The binder covers a largely helical surface of its target, a bacterial large polyvalent protein-associated domain-containing protein. Nonpolar, small polar and charged side chains share this surface, and the neighboring loops add aromatic rings. The binder is a nanobody of 125 residues with three complementarity-determining regions, CDR1 to CDR3.

Target sequence, possibly one domain of the protein: MGIEEILQRDSKYKYMLLGRMQSDCEYYLGFGNRNQSRLWAGNEEKQIEYMKQLYNSFDEDEKPQWLSMSQILDYARQMIPSAE

Starting nanobody: QLQLQESGPGLVKPSETLSLTCTVSGGSSSFFGYYWGWIRQPPGKGLEWIGHILFGGFTYYNPSLENRVTISVDTSKNQFSLKLSSVTAADTAVYYCARQRLGIALKNFTENAYRGQGTLVTVSS

A model of the two together, with the target as the first chain:
């Protein structure tokens, strides 16, 4: 399923996917030993890009209370070696 | 006033399946925004993360246990469960159900999650 199709889904689906993608990042950086096969998007760069687009698809008053853009950028710094 | 209550058999025979249920009451009623998981502590040892489940059914398991663990949720009963198959004496431990907010690093789950009181499960012939 591509990002354009995902962004047109209902809010409940998008919250669930964003929460799953966050948990994928946490697993990747911890017990998952940086194994990209568990990332929903298939690789580090796509994972971060999709999370940004999902997060930004919510109006400000609808953004999840459990995730911020700053946290997504922190995942990017830890997951993508060229980010300095 | 969140309460997490473990329930299930305290004695399980080797090679069988350990099955525990956690009943969630009080506090926030929302399953959204949280990891719902299981931790265990073998006698004289440290806490070990078993795994957790998110709303929507997504599961993450400790790789050392992954082939034997199933965690599931029943939102209609405010419950989530653990099944650990093919148990041995090494699986004897105090088992805790636990909740942690999303966004907190998973490696800190055993230290930071809100835990129930725990239930001892002994694996013995």
């Amino acid at each position: 399923m591509g990002i354009e199709e995902i962004l047109q889904r209902d809010s409940k689906y998008k919250y669930m996917l964003l929460g799953r993608m966050q948990s994928d990042c946490e697993y990747y950086l911890g017990f998952g030993n940086r194994n990209q096969s568990r990332l929903w998007a298939g690789n580090e760069e796509k994972q971060i890009e999709y999370m940004k687009q999902l997060y930004n698809s919510f109006d400000e008053d609808e953004k999840p209370q459990w995730l911020s853009m700053s946290q997504i950028l922190d995942y990017a710094r830890q997951m993508i070696p060229s980010a300095e | 006033q969140l309460q997490l209550q473990e329930s299930g058999p305290g004695l399980v025979k080797p090679s069988e399946t350990l099955s525990l249920t956690c009943t969630v009451s009080g506090g926030s009623s929302s399953f959204f925004g949280y990891y719902w998981g299981w931790i265990r502590q073998p006698p004289g040892k440290g806490l070990e993360w078993i795994g957790h489940i998110l709303f929507g059914g997504f599961t993450y398991y400790n790789p050392s246990l992954e082939n034997r663990v199933t965690i599931s949720v029943d939102t209609s009963k405010n419950q989530f469960s653990l099944k650990l198959s093919s148990v041995t004496a090494a699986d004897t431990a105090v088992y805790y159900c636990a909740r942690q907010r999303l966004g907190i690093a998973l490696k800190n789950f055993t230290e930071n999650a809100y835990r129930g009181q725990g239930t001892l499960v002994t694996v013995s012939s």

Numbering runs sequentially along each chain and follows no antibody scheme. All structures and effects on binding are computed, and none has been tested by experiment. Each design is compared with the template, the best design up to that point.

## Design 1: position 55

The swap is phenylalanine 55 to lysine in CDR2, where the ring rests against the target's Lys12 and Met16. If it goes ahead, the template is predicted to be the better binder by far, so Phe55 stays. The variant cannot be placed reliably on the target. A likely reason is that it gives up nonpolar contact and brings a positive charge toward target Lys12.

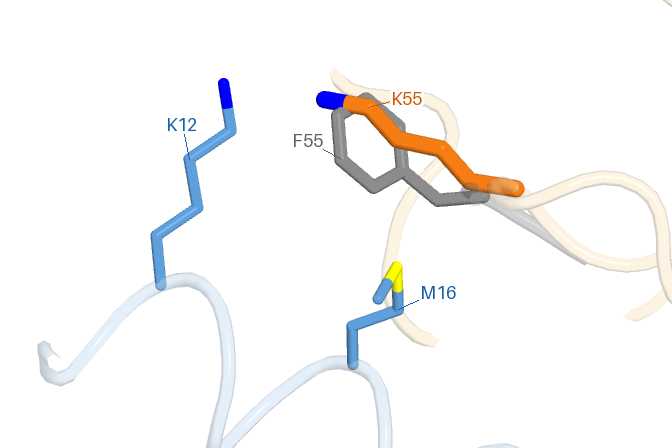
Phenylalanine 55 to lysine, with the old side chain in gray, the new one in orange and target Lys12 and Met16 in blue. Here and below, any dashes link polar atoms that lie close in one sampled model; the text follows the consensus of the predictions, so the two can differ.

## Design 2: position 104

In CDR3, isoleucine 104 to leucine alters a residue that only grazes the target's Glu26. The swap seems to leave predicted affinity about intact and is not adopted. Leucine makes the same marginal contact, so the branching of this side chain probably matters little.

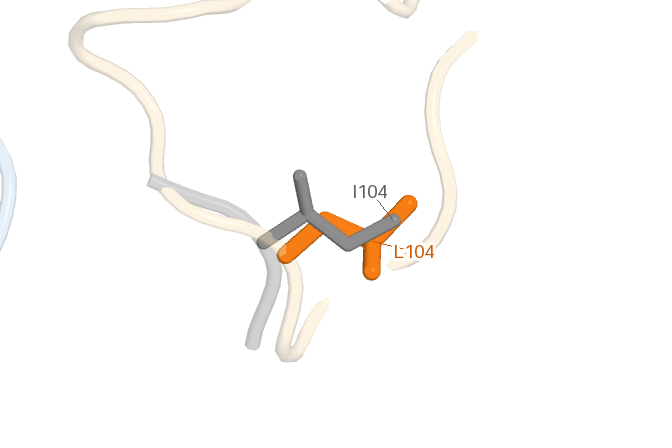
Isoleucine 104 to leucine, with no target residue near enough to draw.

## Design 3: position 60

Tyrosine 60 to serine shortens a CDR2 residue that lies against the target's Ser23, Asp24 and Tyr27 and hydrogen-bonds to Asp24 and the Arg20 backbone. Per the model, binding moves downward, and the template stands. No dependable bound structure emerges, but serine is presumably too short to reach the same partners.

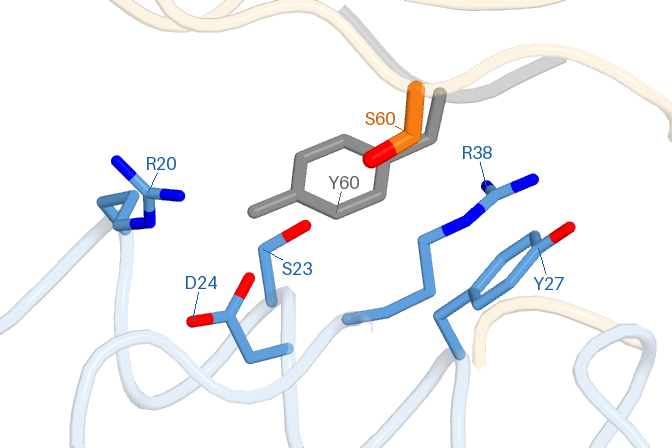
Tyrosine 60 to serine among target Arg20, Ser23, Asp24, Tyr27 and Arg38.

## Design 4: position 54

Leucine 54 to isoleucine reshapes a CDR2 side chain that touches the target's Ser23. It can be regarded as a predicted upgrade to binding, and the design becomes the template. Ile54 lies against target Arg20 instead. Branching closer to the backbone may fit this part of the helix better.

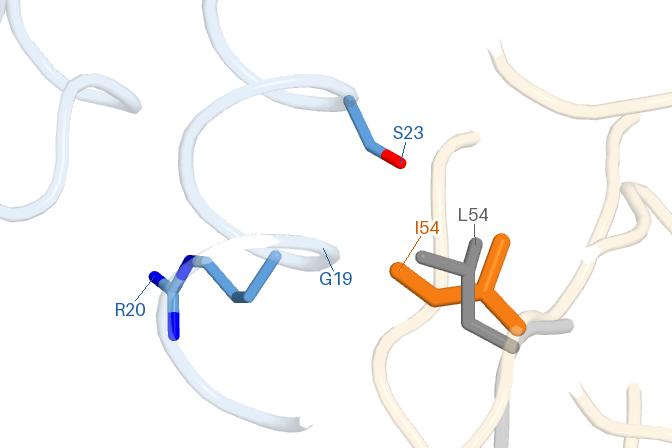
Leucine 54 to isoleucine beside target Gly19, Arg20 and Ser23.

## Design 5: positions 55, 58 and 61

This design combines phenylalanine 55 to tryptophan, phenylalanine 58 to alanine and tyrosine 61 to isoleucine. Phe55 covers target Lys12 and Met16, Phe58 covers target Met16 and Arg20, and the Tyr61 backbone hydrogen-bonds to target Tyr27. When these swaps enter the binder, predicted affinity falls steeply, and all are dropped. The bound arrangement is too uncertain to interpret. Enlarging one ring while removing another may spoil the fit around target Met16, though no single swap can be blamed.

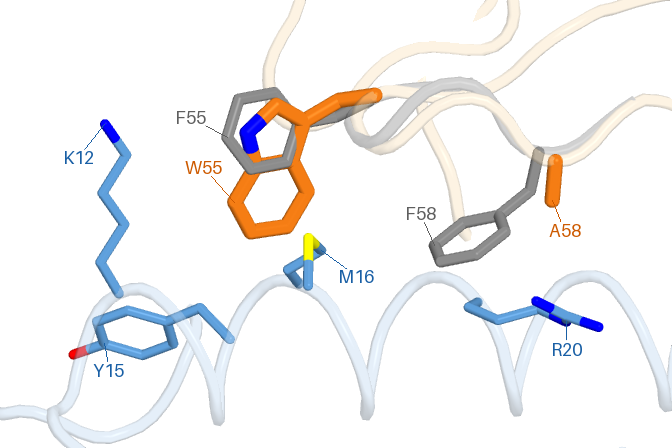
Phenylalanine 55 to tryptophan and phenylalanine 58 to alanine, with target Lys12, Tyr15, Met16 and Arg20.

## Design 6: positions 102, 105 and 106

CDR3 receives leucine 102 to methionine, alanine 105 to proline and leucine 106 to phenylalanine. Leu102 contacts target Trp66, Ala105 brushes target Glu26, and Leu106 rests on target Glu26 and Tyr27, its backbone hydrogen-bonded to the glutamate. If these swaps go ahead, the template is expected to be outperformed, so all three are carried forward.

Met102 reaches target Gly19 as well as Trp66, while Pro105 stays peripheral. Phe106 lacks the backbone bond here but adds contact with target Ser23, against which the binder's Tyr35 no longer packs. The longer side chains may fill space above these small helix residues, but the gain belongs to the set.

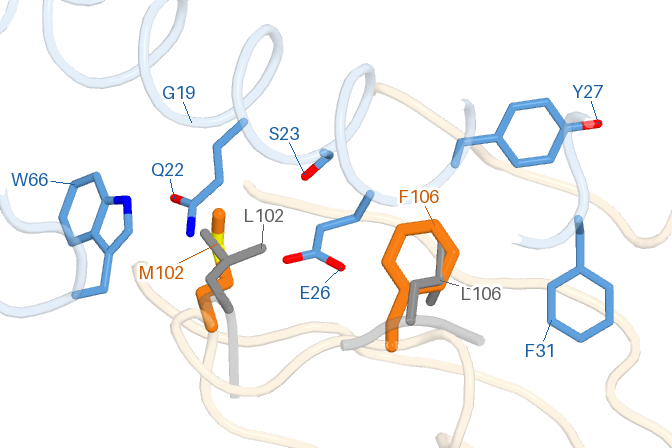
Leucine 106 to phenylalanine and leucine 102 to methionine, with target residues including Gly19, Ser23, Glu26, Tyr27 and Trp66.

## Design 7: positions 35, 105 and 106

The swaps are tyrosine 35 to glutamine, proline 105 to lysine and phenylalanine 106 to arginine. Tyr35 skims target Ser23 and Glu26, Pro105 skims the latter, and Phe106 sits against both and target Tyr27. Together the swaps seem to diminish predicted affinity, and they are set aside.

Gln35 and Lys105 hardly engage the target. Arg106 keeps contact with target Glu26 and hydrogen-bonds to the target's Leu29 backbone, while binder Arg101 picks up target Gln65 and Trp66. These gains may not repay the lost aromatic packing.

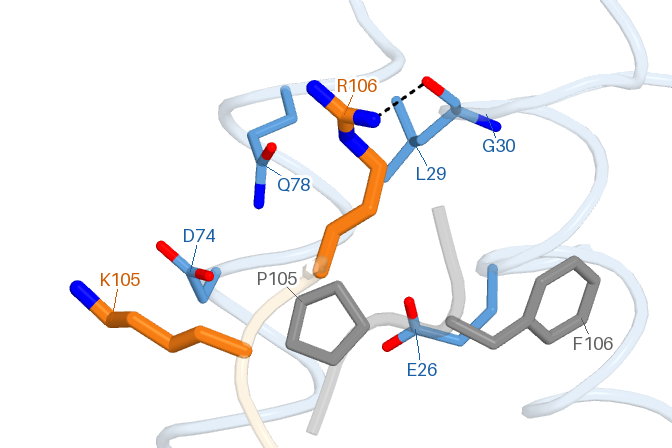
Phenylalanine 106 to arginine and proline 105 to lysine near target Glu26, Leu29 and Asp74, with the old binder superimposed on the new pose.

## Design 8: position 103

Glycine 103 to lysine adds a side chain where the CDR3 backbone hydrogen-bonds to the target's Gln71. Per the model, binding moves sharply upward, making this design the template.

Lys103 keeps that bond, lies against target Trp66 and forms a backbone-to-backbone hydrogen bond with it. The backbone of binder Met102 also bonds to target Gln22, although Ile54 loses target Arg20 and Phe106 loses target Tyr27. No salt bridge appears, so the benefit probably comes from lysine's hydrocarbon stem against the tryptophan and from a better seated loop.

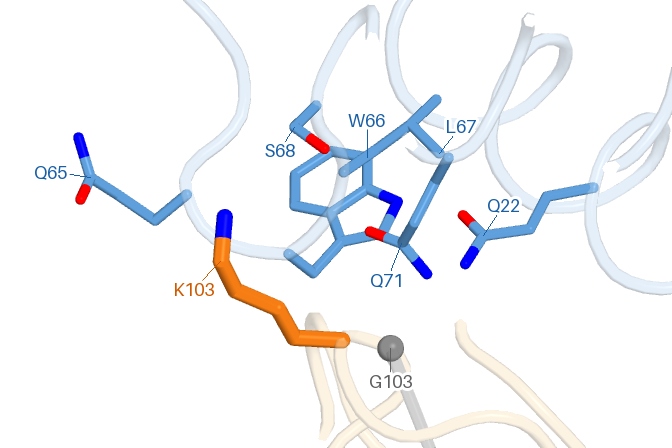
Glycine 103 to lysine, with target residues including Gln22, Trp66 and Gln71.

## Design 9: positions 33, 55 and 60

Here glycine 33 to leucine joins phenylalanine 55 to glycine and tyrosine 60 to glutamine. Gly33 lightly touches target Trp66, Phe55 covers target Lys12 and Met16, and Tyr60 engages target Arg20, Ser23, Asp24, Tyr27 and Arg38. The set amounts to a large predicted downgrade to binding and is discarded.

Leu33 meets target Gln65 and Trp66, Gly55 has no lasting partner, and Gln60 retains only target Asp24 and Tyr27. Other CDR2 residues gain contacts, but Lys103 loses its backbone bond to target Trp66. The missing rings and the disturbed CDR3 may both contribute.

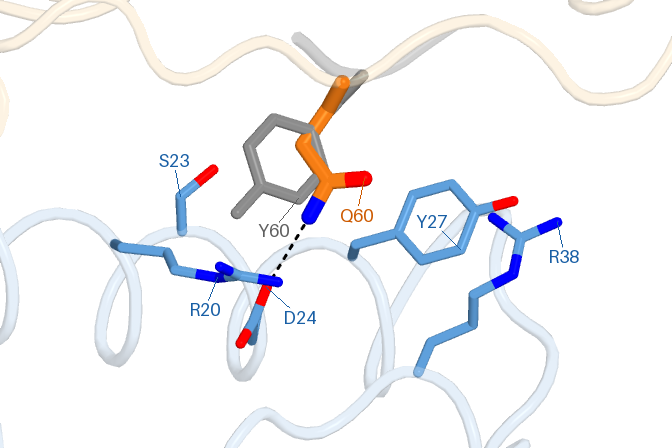
Tyrosine 60 to glutamine among target Arg20, Ser23, Asp24, Tyr27 and Arg38.

## Design 10: positions 32, 33 and 56

The design carries phenylalanine 32 to leucine, glycine 33 to asparagine and glycine 56 to phenylalanine. Phe32 spans the target's Tyr15 and Trp66, while Gly33 and Gly56 just reach target Trp66 and Met16, respectively. When the swaps are introduced, computed affinity falls far, and none is kept.

Leu32 and Asn33 both contact target Trp66, and Phe56 lies on target Tyr15 and Met16. These contacts do not readily explain so large a loss. The glycines may permit loop shapes that other residues disfavor.

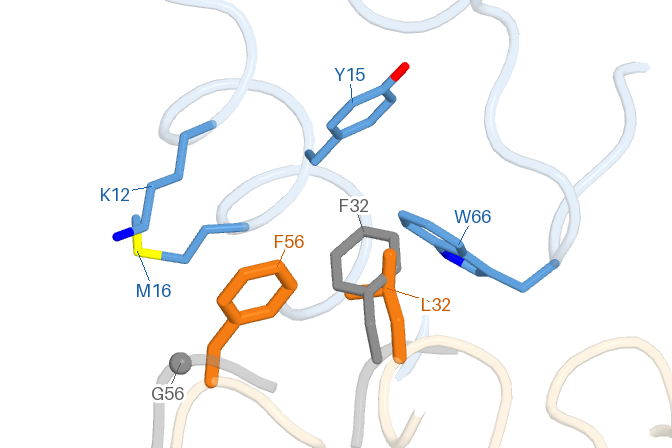
Phenylalanine 32 to leucine and glycine 56 to phenylalanine, with target Lys12, Tyr15, Met16 and Trp66.

## Design 11: position 104

Isoleucine 104 to leucine recurs, now in a template where Ile104 has no persistent contact with the target. If the swap goes ahead, the template is predicted to be roughly matched, and it stays in place. Leu104 is equally unengaged, which probably explains the tie. Binder Phe55 gains contact with target Tyr15 and Trp66 without evident benefit.

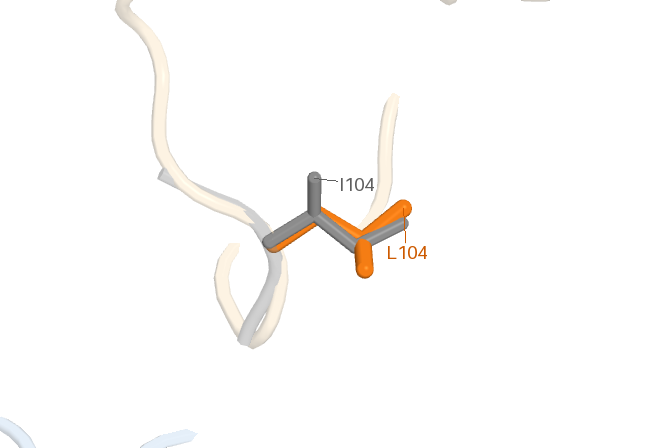
Isoleucine 104 to leucine, with no target residue within drawing distance.

## Design 12: position 56

Glycine 56 to phenylalanine is now made alone, at the fringe of the target's Met16. It seems to diminish modeled affinity, so glycine remains. The new ring settles on target Lys12 and Met16, while binder Phe55 loses its hold on that methionine. The adjacent rings appear to compete for one patch.

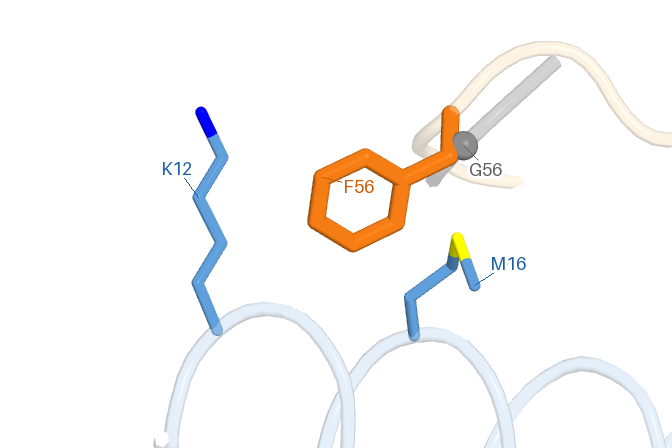
Glycine 56 to phenylalanine beside target Lys12 and Met16.

## Design 13: position 60

Tyrosine 60 to lysine replaces the residue that hydrogen-bonds to the target's Asp24 and Arg20 backbone and touches its Ser23, Tyr27 and Arg38. Per the model, binding moves neither clearly up nor down, and the template keeps tyrosine.

Lys60 lies along target Asp24 and Tyr27 and forms a salt bridge with the aspartate, though it approaches the like charge of target Arg20. Elsewhere, binder Glu66 pairs with target Arg38, binder His52 hydrogen-bonds to target Ser23, and Ile54 meets target Gly19. Lysine's reach and these additions plausibly offset the lost ring.

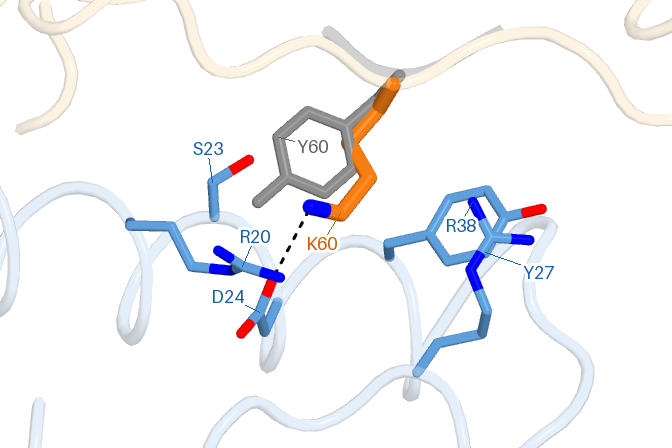
Tyrosine 60 to lysine among target Arg20, Ser23, Asp24, Tyr27 and Arg38.

## Design 14: position 33

Glycine 33 to asparagine, by itself, changes a CDR1 residue in faint contact with the target's Trp66. It counts as a predicted downgrade to binding and is not retained. Asn33 only brushes target Gln65 and Trp66, and binder Lys103 loses its backbone bond to that tryptophan. A side chain here may disturb how CDR3 meets the target loop.

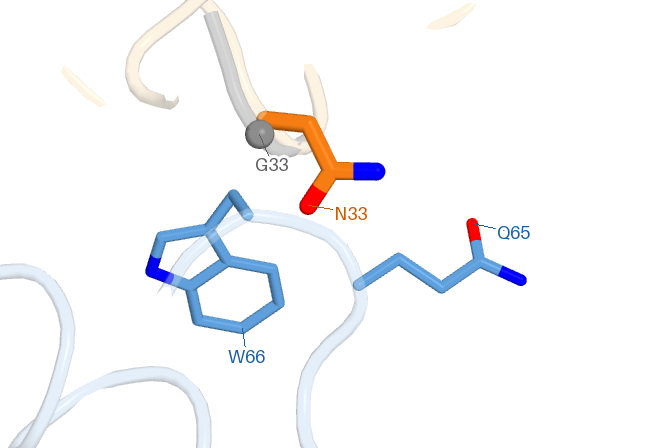
Glycine 33 to asparagine near target Gln65 and Trp66.

## Design 15: position 58

Phenylalanine 58 to glycine removes the ring lying across the target's Met16 and Arg20. When it is put into the binder, expected affinity falls sharply, and the template is unchanged. Gly58 scarcely reaches target Arg20, and Phe55 also loses target Met16. Binder Phe32 and Ile54 pick up the methionine and arginine, respectively, but apparently cannot replace a ring that may also steady its neighbor.

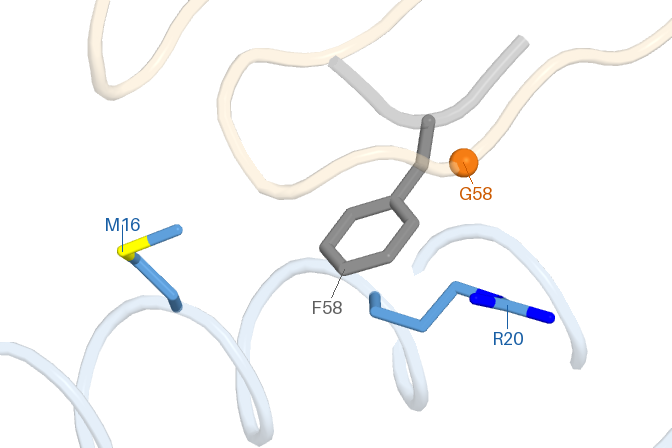
Phenylalanine 58 to glycine beside target Met16 and Arg20.

## Design 16: position 55

Phenylalanine 55 to leucine puts an aliphatic side chain where the ring meets the target's Lys12 and Met16. The swap seems to lower predicted affinity and is left out. Leu55 makes no stable contact, although binder Phe32 gains target Met16. Nonpolar character alone appears insufficient without the ring's reach and flat face.

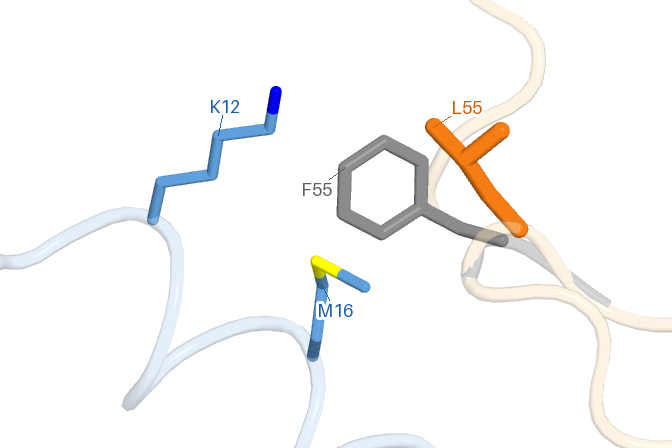
Phenylalanine 55 to leucine beside target Lys12 and Met16.

## Design 17: positions 33, 35 and 103

This design unites glycine 33 to asparagine, tyrosine 35 to glutamine and lysine 103 to glycine. Gly33 grazes target Trp66, Tyr35 grazes target Gln22, Ser23 and Glu26, and Lys103 holds target Trp66 and Gln71. Per the model, binding moves downward, so the template stands.

Asn33 touches and hydrogen-bonds to target Trp66, Gln35 has no steady partner, and the Gly103 backbone bonds to target Gln22 and Gln71. Among other shifts, binder positions 32 and 103 both release target Trp66. That loss is a plausible cause, though the swaps are not separated here.

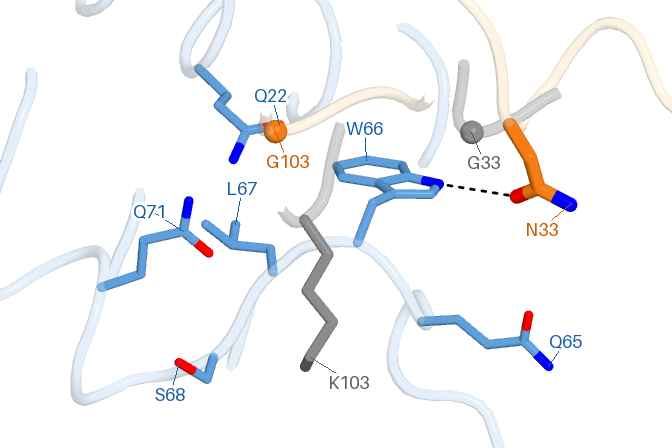
Lysine 103 to glycine and glycine 33 to asparagine, with target residues including Gln22, Trp66 and Gln71.

## Design 18: position 59

Threonine 59 to tyrosine enlarges a CDR2 residue whose backbone hydrogen-bonds to the target's Arg38. It is best read as a predicted downgrade to binding, and threonine stays. The bond survives, and binder Tyr60 gains another to the backbone of target Asp24, so the contacts leave the result unexplained.

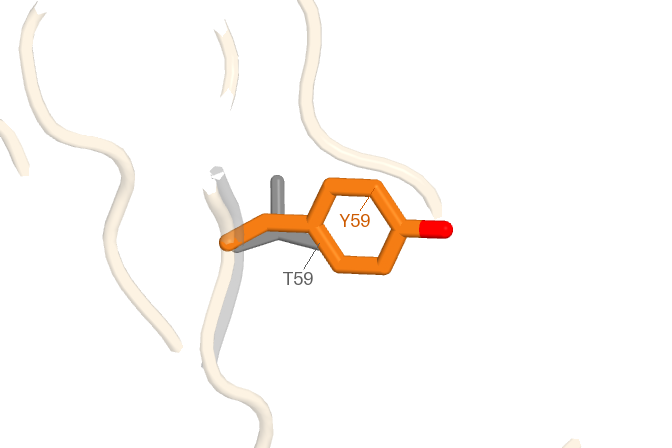
Threonine 59 to tyrosine, with no target residue close enough to show.

## The resulting interface

The best design overall is design 8, which is predicted to bind far better than the starting nanobody and has a confidently modeled interface. It carries leucine 54 to isoleucine, leucine 102 to methionine, glycine 103 to lysine, alanine 105 to proline and leucine 106 to phenylalanine.

Final nanobody: QLQLQESGPGLVKPSETLSLTCTVSGGSSSFFGYYWGWIRQPPGKGLEWIGHIIFGGFTYYNPSLENRVTISVDTSKNQFSLKLSSVTAADTAVYYCARQRMKIPFKNFTENAYRGQGTLVTVSS

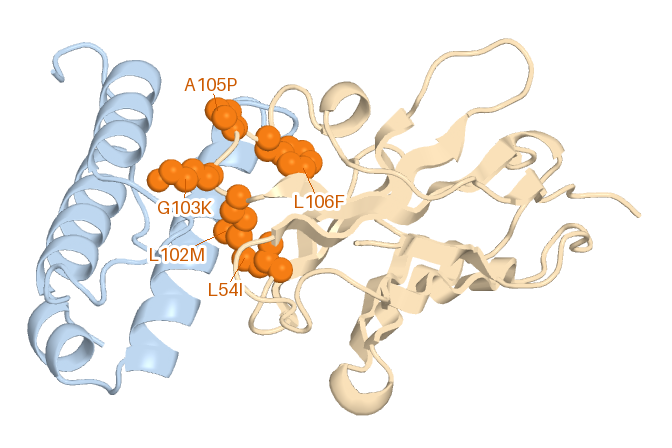
The final complex, with the target in pale blue, the binder in pale orange and side chains that differ from the start as orange spheres.

Along the target's helix, the predictions favor phenylalanines at binder positions 55 and 58, covering target Lys12, Met16 and Arg20, and isoleucine over leucine at 54. Position 60 calls for a side chain that reaches target Asp24 and Tyr27, with tyrosine and lysine serving about equally. The binder's framework residues Trp49, Asn62 and Pro63 meet target Phe31, but their preferences are untested.

Around target Trp66, the predictions favor binder Lys103, with its side chain packed and its backbone hydrogen-bonded, while binder Phe32 touches the same tryptophan. The binder's Met102, Pro105 and Phe106 are supported as a group, and position 104 accepts isoleucine or leucine. The predictions argue against shrinking the rings at 55 and 58, placing serine at 60 or tyrosine at 59, and replacing the glycines at 33 and 56, where an added side chain can cost another residue its contact.